Fitting an antibody to a helix-hairpin-helix protein

The target is a Methylobacterium protein containing a class 1 helix-hairpin-helix DNA-binding motif. The site is an arginine-rich patch of helices and loops.

Target sequence: MASASTAAEPAASGTSIDLNTASVEELNALGAGMIGRRIIAFRPYASPEDLVNRRVLKRSDFEVIKTAITVR

The binder is an antibody Fv that starts as: VH: QVQLQESGPGLVKPSETLSVTCTVSGGSISSGSVYWGWIRQPPGKGLEWIGSILGSETPHYNPSLKSRVTISVDTSKNQFSLKLSSVTAADTAVYYCARDYDDDDDDDDDSPPGVFEHWGQGTLVTVSS VL: DIQMTQSPSTLSASVGDSVTITCRASQSVDDLLAWYQQKPGKAPKLLIYKASTLQSGVPSRFSGSGSGTEFTLTISSLQPDDFATYYCQQVWVLPFTFGQGTKLEIK

Predicted starting complex, target first:
């Protein structure tokens, strides 16, 4: 069985990361440091704003990631 | 000034349900940005976080209690309660209710949940036949 | 779960001494580390949060430092009121966990 890798695309597309299902690696890559385990620990989320309203992240860290995250 | 007071039966038989209620005065449980927690301490031993709840929303529990625990809020009485089912002697402890650090106005140094600023005086619950 | 290990378990000191208590986390907890003081028969009292921020009303002879996995509580110029048990607590991930405690006794 032949396998082909064609993943030449840049990683920084406009894909939103779902706070309730994303991996620790995806969350750690958002640019606010090693936040993945913490975000997972406080699941579930009803909205991205829960990160600040429930004090999961500092507001400054939320501002870094807010355009790259979603809650589905 | 916020004050917390635990109440409930001091003696519980094995296999029954332990119940403790925290009455809050000087502030409202339903304010929305403050976590309310239960912590216990077996006599002569360290502290164990049982669980916390944000206002009347979904609580978070310590997995070590294996779903024996329920935390609930009664906003009409300004109280929140702990129930722990199927108790054994290992559940004998002082039970504390606590409020986490209050949220500040919009600076970036918000306190994290689970840092408990205000504590009740604690109530000993003994599990014994 | 993140284990919090304090050292020493018991510390003897005299009024006027300076002492340091260490708390080590089994995994990084960033700076989300708190210190509490507890006297017999009393609830814990918050001293320090975010590793180094002093709680209002706590004397300045208490200080905290560290980040990641290694943290210290320092008490300079011990007073009689400082002889108590001290606990660290991580609040980085659930379940929140405490160290086993350090009992500071008068020598």
């Amino acid at each position: 069985m032949a396998s082909a890798s064609t993943a030449a695309e840049p990683a920084a597309s406009g894909t939103s990361i779902d706070l309730n299902t994303a991996s620790v690696e995806e969350l750690n890559a958002l640019g606010a440091g090693m936040i993945g385990r913490r975000i997972i620990a406080f699941r579930p989320y009803a909205s991205p704003e829960d990160l600040v309203n429930r004090r999961v992240l500092k507001r400054s860290d939320f501002e870094v990631i807010k355009t790259a995250i979603t809650v589905r | 000034q916020v004050q917390l007071q635990e109440s409930g039966p001091g003696l519980v038989k094995p296999s029954e349900t332990l119940s403790v209620t925290c009455t809050v005065s000087g502030g409202s449980i339903s304010s929305g940005s403050v976590y309310w927690g239960w912590i216990r301490q077996p006599p002569g031993k360290g502290l164990e976080w049982i669980g916390s709840i944000l206002g009347s929303e979904t609580p978070h529990y310590n997995p070590s209690l294996k779903s024996r625990v329920t935390i609930s809020v009664d906003t009409s009485k300004n109280q929140f309660s702990l129930k722990l089912s199927s108790v054994t002697a290992a559940d004998t402890a002082v039970y504390y209710c606590a409020r986490d650090y209050d949220d500040d106005d919009d600076d970036d140094d918000d306190s994290p949940p689970g840092v408990f600023e205000h504590w009740g005086q604690g109530t000993l619950v003994t599990v014994s036949s | 779960d993140i284990q919090m290990t304090q050292s020493p378990s018991t510390l003897s000191a005299s009024v006027g001494d300076s002492v340091t208590i260490t708390c080590r986390a089994s995994q990084s907890v960033d700076d989300l580390l708190a210190w509490y003081q507890q006297k017999p028969g009393k609830a814990p009292k918050l001293l320090i949060y975010k590793a180094s921020t002093l709680q209002s009303g706590v004397p300045s002879r208490f200080s905290g430092s560290g980040s990641g996995t290694e943290f210290t509580l320092t008490i300079s110029s011990l007073q009689p009121d400082d002889f108590a048990t001290y606990y660290c607590q991580q609040v980085w991930v659930l379940p929140f966990t405490f160290g086993q405690g350090t009992k500071l006794e008068i020598k």

Every structure and binding outcome here is computed rather than measured. Numbering runs sequentially along each chain, and each variant is built on the best design so far, the template.

Initially, heavy-chain Tyr35, Leu54 and His60 meet target Arg54, heavy-chain Asp100 forms a salt bridge with target Arg55, and the light chain covers target Arg37, Arg38, Ala41 and Phe42.

Q: Should a variant with heavy-chain Y35W, L54W and H60D plus light-chain V91Y bind worse than the template?

A: Yes, it is predicted to bind far worse. The heavy-chain swaps replace side chains around target Arg54, and light-chain Val91 bonds to target Arg38 through its backbone. Added bulk may crowd the site, but no reliable bound structure emerges to show it.

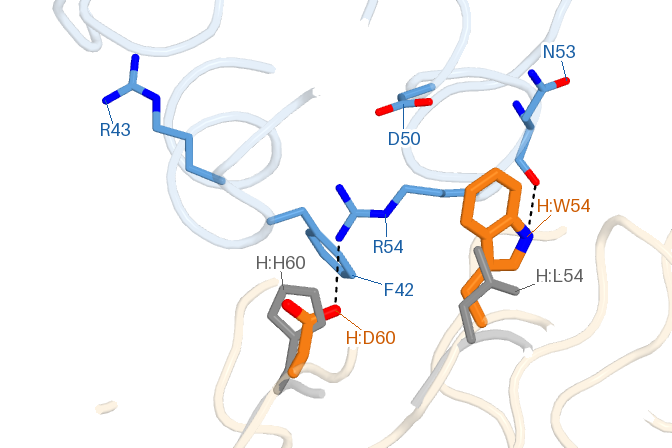
Heavy-chain H60D and L54W near target Phe42 and Arg54, with old side chains gray, new ones orange and target residues blue. Throughout, dashed lines are the polar contacts of just the one model drawn; the text counts only contacts that most of the models share.

Q: Does heavy-chain D110Y damage the interface?

A: No, predicted binding benefits greatly. The aspartate, in the third heavy-chain loop, has no stable partner, whereas tyrosine lies against target Arg55, Leu57 and Lys58. Its ring probably suits the leucine and the long hydrocarbon stems of the basic residues. This becomes the template.

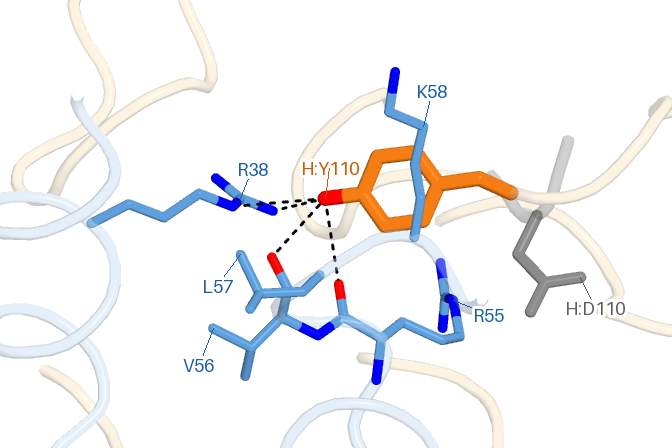
Heavy-chain D110Y with target Arg55, Leu57 and Lys58.

Q: Does heavy-chain P113I retain, exceed or fall short of the template's binding?

A: It falls far short in the prediction. Isoleucine still touches target Phe42 and Arg55, but heavy-chain Ser33, Tyr35 and Leu54 lose contacts with target Arg54 or Arg55. Proline's rigid ring may hold a loop shape that lets the other loops settle.

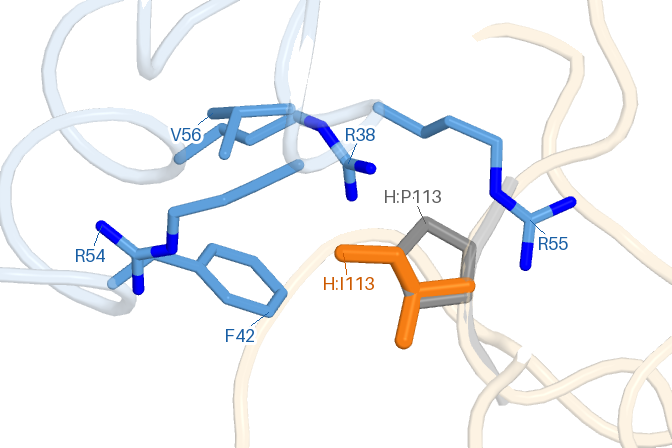
Heavy-chain P113I with target Phe42, Arg54 and Arg55.

Q: With heavy-chain Y110I, S111E and P113L plus light-chain W92Y, would the binder lose grip?

A: Yes, its modelled grip loosens sharply. The original heavy-chain residues all meet target Arg55, and light-chain Trp92 rests on target Arg38. The variant's placement is too uncertain to say which contacts survive.

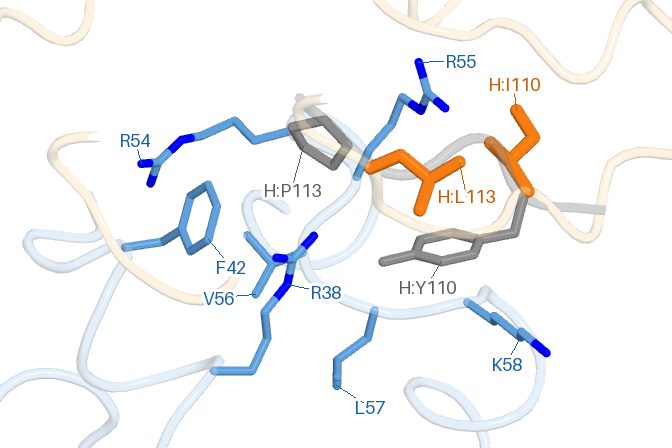
Heavy-chain Y110I and P113L with target Phe42, Arg55 and Leu57.

Q: Suppose heavy-chain Y35S, Y110R, P112K and P113L are present. Is this a poorer binder?

A: Yes, a much poorer one is predicted. The binder shifts, and heavy-chain Leu113 takes over the patch Tyr110 covered, while Arg110 and Lys112 find no lasting partner. Heavy-chain Ser35 touches target Arg55 instead of bonding to Arg54. The basic site may repel the added positive charges.

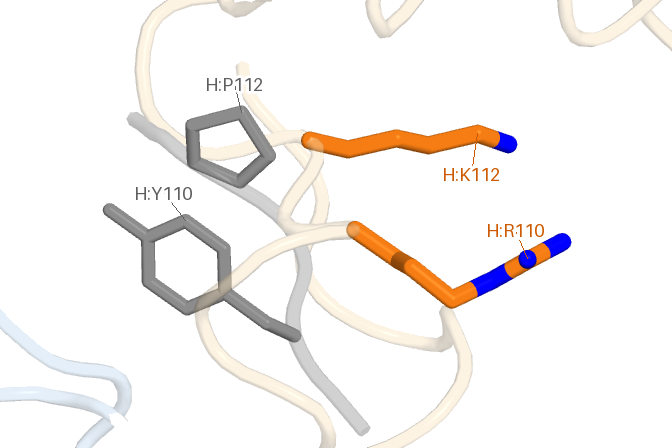
Heavy-chain Y110R and P112K, with the template overlaid on the variant.

Q: Should heavy-chain E57N, S111W and P112E plus light-chain V91E weaken binding?

A: Yes, computed binding is far worse. In the template, heavy-chain Ser111 and light-chain Val91 use their backbones to bond to target Arg55 and Arg38, respectively, while the other two positions only graze the target. The variant has no dependable placement, leaving the cause open.

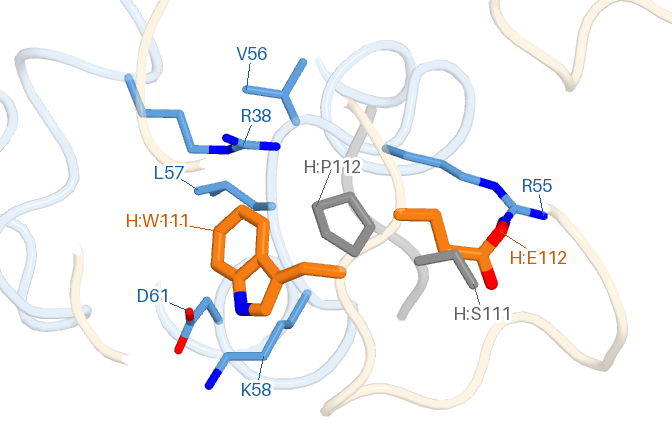
Heavy-chain S111W and P112E with target Arg38, Arg55 and Lys58.

Q: Do light-chain W92L and F96L damage the interface?

A: Yes, predicted binding suffers badly. Light-chain Leu92 only brushes target Arg38, and Leu96 loses target Phe42. A new backbone bond from light-chain Ser28 to target Arg37 does not compensate. Leucine probably lacks the broad face that aromatic rings offer here.

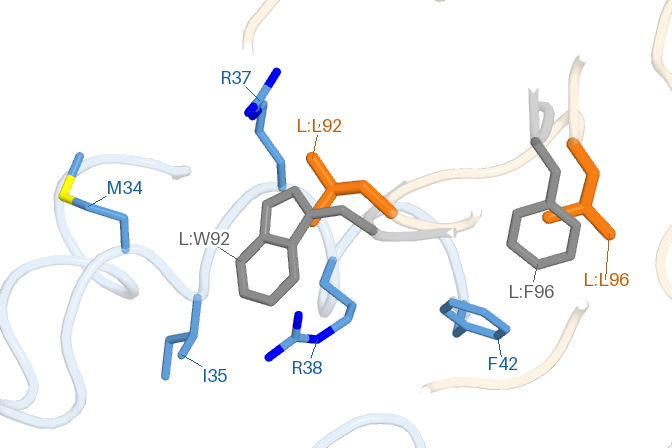
Light-chain W92L and F96L with target Arg37, Arg38 and Phe42.

Q: Does a variant with heavy-chain E57S, D103E and D109W plus light-chain W92Y match, exceed or trail the template?

A: It is predicted to trail far behind. Light-chain Tyr92 keeps the backbone bond to target Arg38 but leans on Arg37 instead. The swapped heavy-chain positions make little contact before or after, although neighboring Asp108 gains target Lys58 and Arg59. These contacts do not clearly explain the drop.

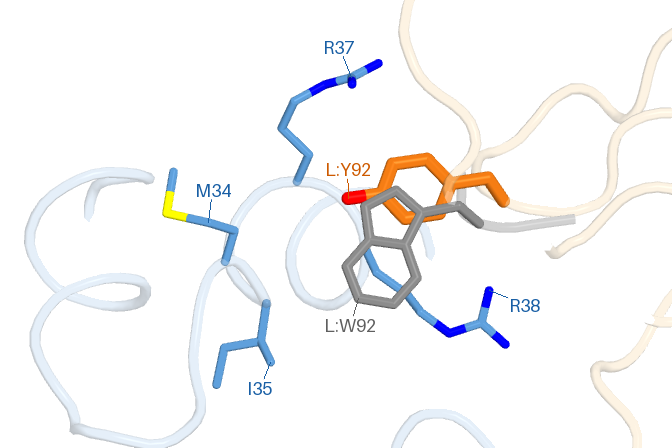
Light-chain W92Y with target Ile35, Arg37 and Arg38.

Q: Would heavy-chain S33Y, Y35L and Y110L plus light-chain W92Y loosen the binder's grip?

A: Yes, its computed grip is much weaker. The replaced residues hold target Arg38, Arg54 and Arg55, and leucine cannot reproduce heavy-chain Tyr35's hydrogen bond. The modelled complex is too uncertain to reveal new contacts.

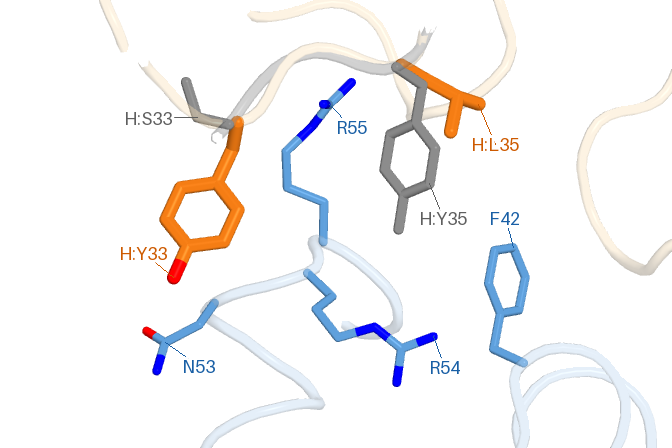
Heavy-chain S33Y and Y35L overlaid on the template complex, with target Arg54 and Arg55.

Q: Suppose heavy-chain Y101L and D103Y are present. Does the binder become poorer?

A: No, it is predicted to be better. Heavy-chain Leu101 makes a backbone hydrogen bond to target Arg55, which Tyr101 only skims in the template. Position 103 stays in glancing contact with that arginine. The loop may sit more favorably, though either swap could be responsible. Both carry forward.

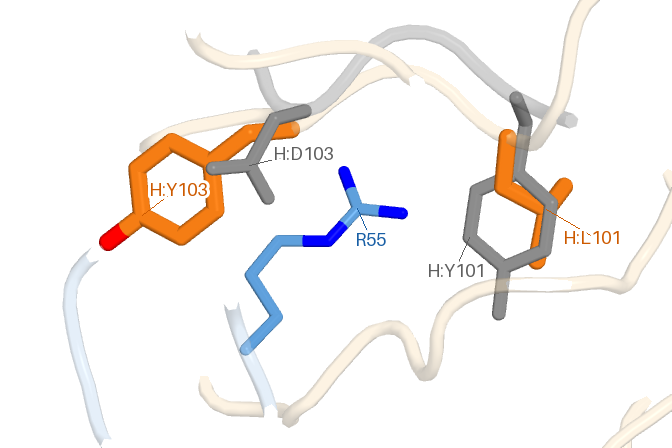
Heavy-chain Y101L and D103Y with target Arg55.

Q: Should a variant with heavy-chain S33G, H60E, D102R and S111A bind worse?

A: No, it is expected to bind better. Heavy-chain Glu60 trades histidine's contacts with target Phe42 and Arg54 for a salt bridge to Arg54. Heavy-chain Gly33 and Ala111 keep their backbone bonds to target Arg55, position 102 stays unengaged, and Asp105 gains a salt bridge to target Arg59. Charge pairing plausibly helps, but no swap is isolated. All four enter the template.

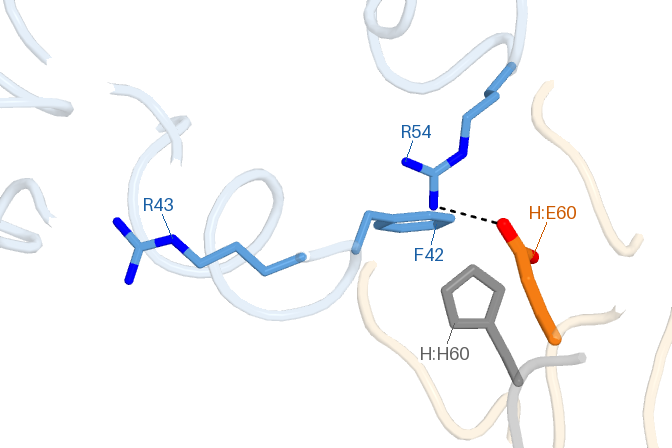
Heavy-chain H60E with target Phe42, Arg43 and Arg54.

Q: Do heavy-chain Y35F, Y103R and D107E plus light-chain F96H harm the interface?

A: Yes, modelled binding suffers greatly, and the binder repositions. Heavy-chain Phe35, lacking the hydroxyl that bonds to target Arg54, moves to target Phe42. Heavy-chain Arg103 and Glu107 lose target Arg55 and Ser60, respectively. Light-chain His96 leaves target Phe42 for the backbone of Ala41.

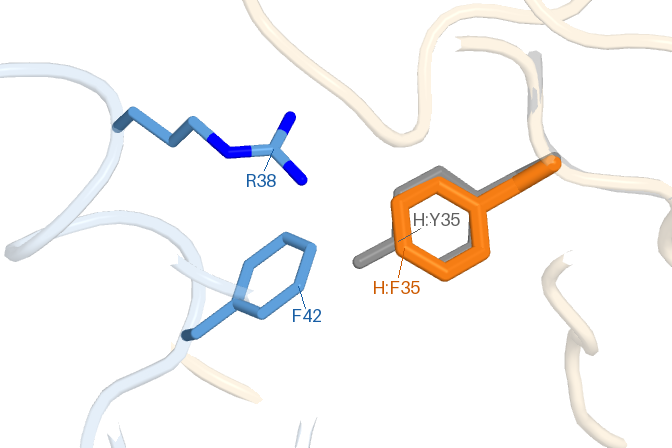
Heavy-chain Y35F with target Arg38 and Phe42, the template overlaid on the variant.

Q: With heavy-chain L101I, D107E and P113S plus light-chain V93P, does binding hold, rise or fall?

A: It falls steeply in the prediction. The original heavy-chain residues engage target Phe42, Arg55 and Ser60, and light-chain Val93 meets target Arg37 and Ala41. Removing one proline and adding another may reshape both loops, but no trustworthy arrangement emerges.

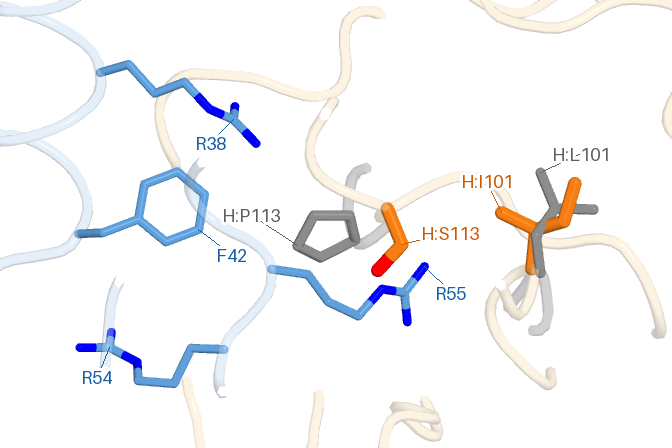
Heavy-chain P113S and L101I overlaid on the template complex, with target Phe42 and Arg55.

Q: Would heavy-chain D100S and Y110R plus light-chain V93K and F96N cost the binder grip?

A: Yes, its predicted grip loosens greatly. The swaps remove the acid paired with target Arg55 and the rings against target Leu57 and Phe42, while adding positive charge. Where the variant would sit is unclear.

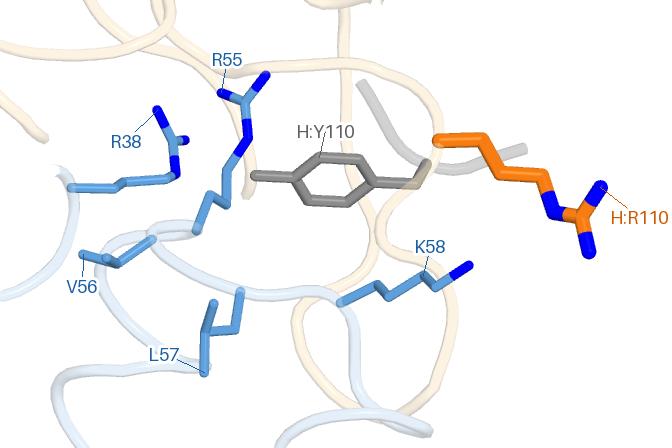
Heavy-chain Y110R overlaid on the template complex, with target Arg38, Arg55 and Lys58.

Q: Suppose heavy-chain E60D, D100R, Y110A and P113D are present. Is the binder poorer?

A: Yes, much poorer by prediction. Heavy-chain Asp60 still pairs with target Arg54, but heavy-chain Arg100 loses the salt bridge to target Arg55, probably because like charges repel. Heavy-chain Ala110 reaches only that arginine, and Asp113 makes only faint contact.

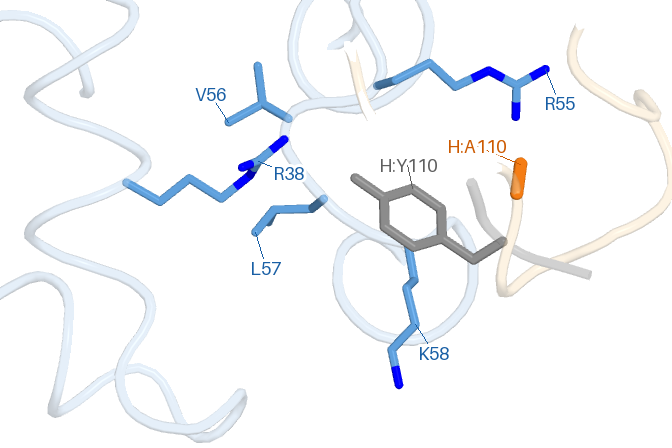
Heavy-chain Y110A with target Arg55, Leu57 and Lys58.

Q: Should heavy-chain V34T, Y35H, L54S and E60D make binding worse?

A: Yes, far worse binding is expected. Heavy-chain Asp60 keeps its salt bridge, but Ser54 and His35 let go of target Arg54, the histidine bonding to target Arg55 instead. Heavy-chain Thr34 loses a marginal contact, and bonds from Gly33, Asp105 and Tyr110 disappear. Charge pairing alone seems insufficient here.

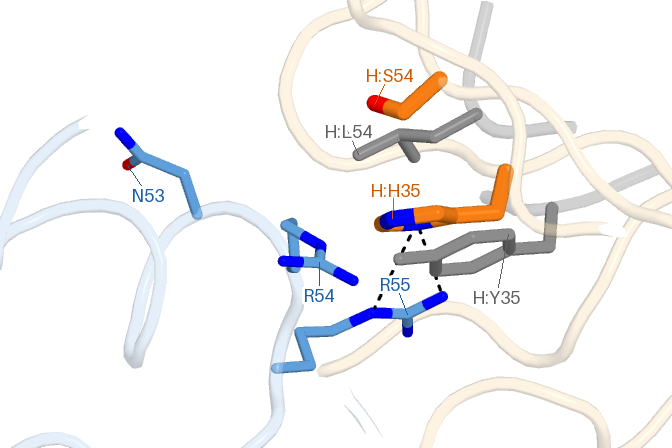
Heavy-chain Y35H and L54S with target Asn53, Arg54 and Arg55.

The best design carries heavy-chain S33G, H60E, Y101L, D102R, D103Y, D110Y and S111A. Its interface is confidently modelled, and it is predicted to bind far better than the start.

Final sequence: VH: QVQLQESGPGLVKPSETLSVTCTVSGGSISSGGVYWGWIRQPPGKGLEWIGSILGSETPEYNPSLKSRVTISVDTSKNQFSLKLSSVTAADTAVYYCARDLRYDDDDDDYAPPGVFEHWGQGTLVTVSS VL: DIQMTQSPSTLSASVGDSVTITCRASQSVDDLLAWYQQKPGKAPKLLIYKASTLQSGVPSRFSGSGSGTEFTLTISSLQPDDFATYYCQQVWVLPFTFGQGTKLEIK

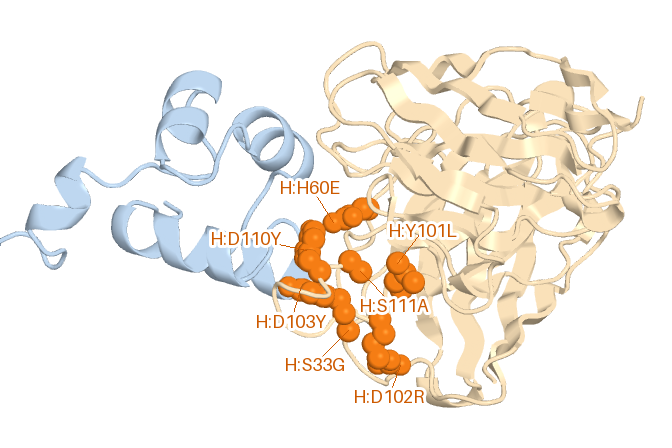
The final complex, with the target pale blue, the binder pale orange and changed side chains as orange spheres.

The predictions favor a binder that offers this target's basic residues both acids and packing surfaces. Tyrosine at heavy-chain 110, against target Arg55, Leu57 and Lys58, and proline at 113, against target Phe42 and Arg55, have the clearest support, since each is tested alone.

Grouped swaps suggest the rest. Target Arg54 suits heavy-chain Tyr35, Leu54 and Glu60. Target Arg55 suits heavy-chain Asp100 and backbone bonds from positions 33, 101, 111 and 112. Heavy-chain Asp105 and Asp107 reach target Arg59 and Ser60, while aromatic light-chain Trp92 and Phe96 cover target Arg38 and Phe42. The predictions argue against shrinking these rings, replacing heavy-chain Pro113, or adding positive charge at positions that touch the target.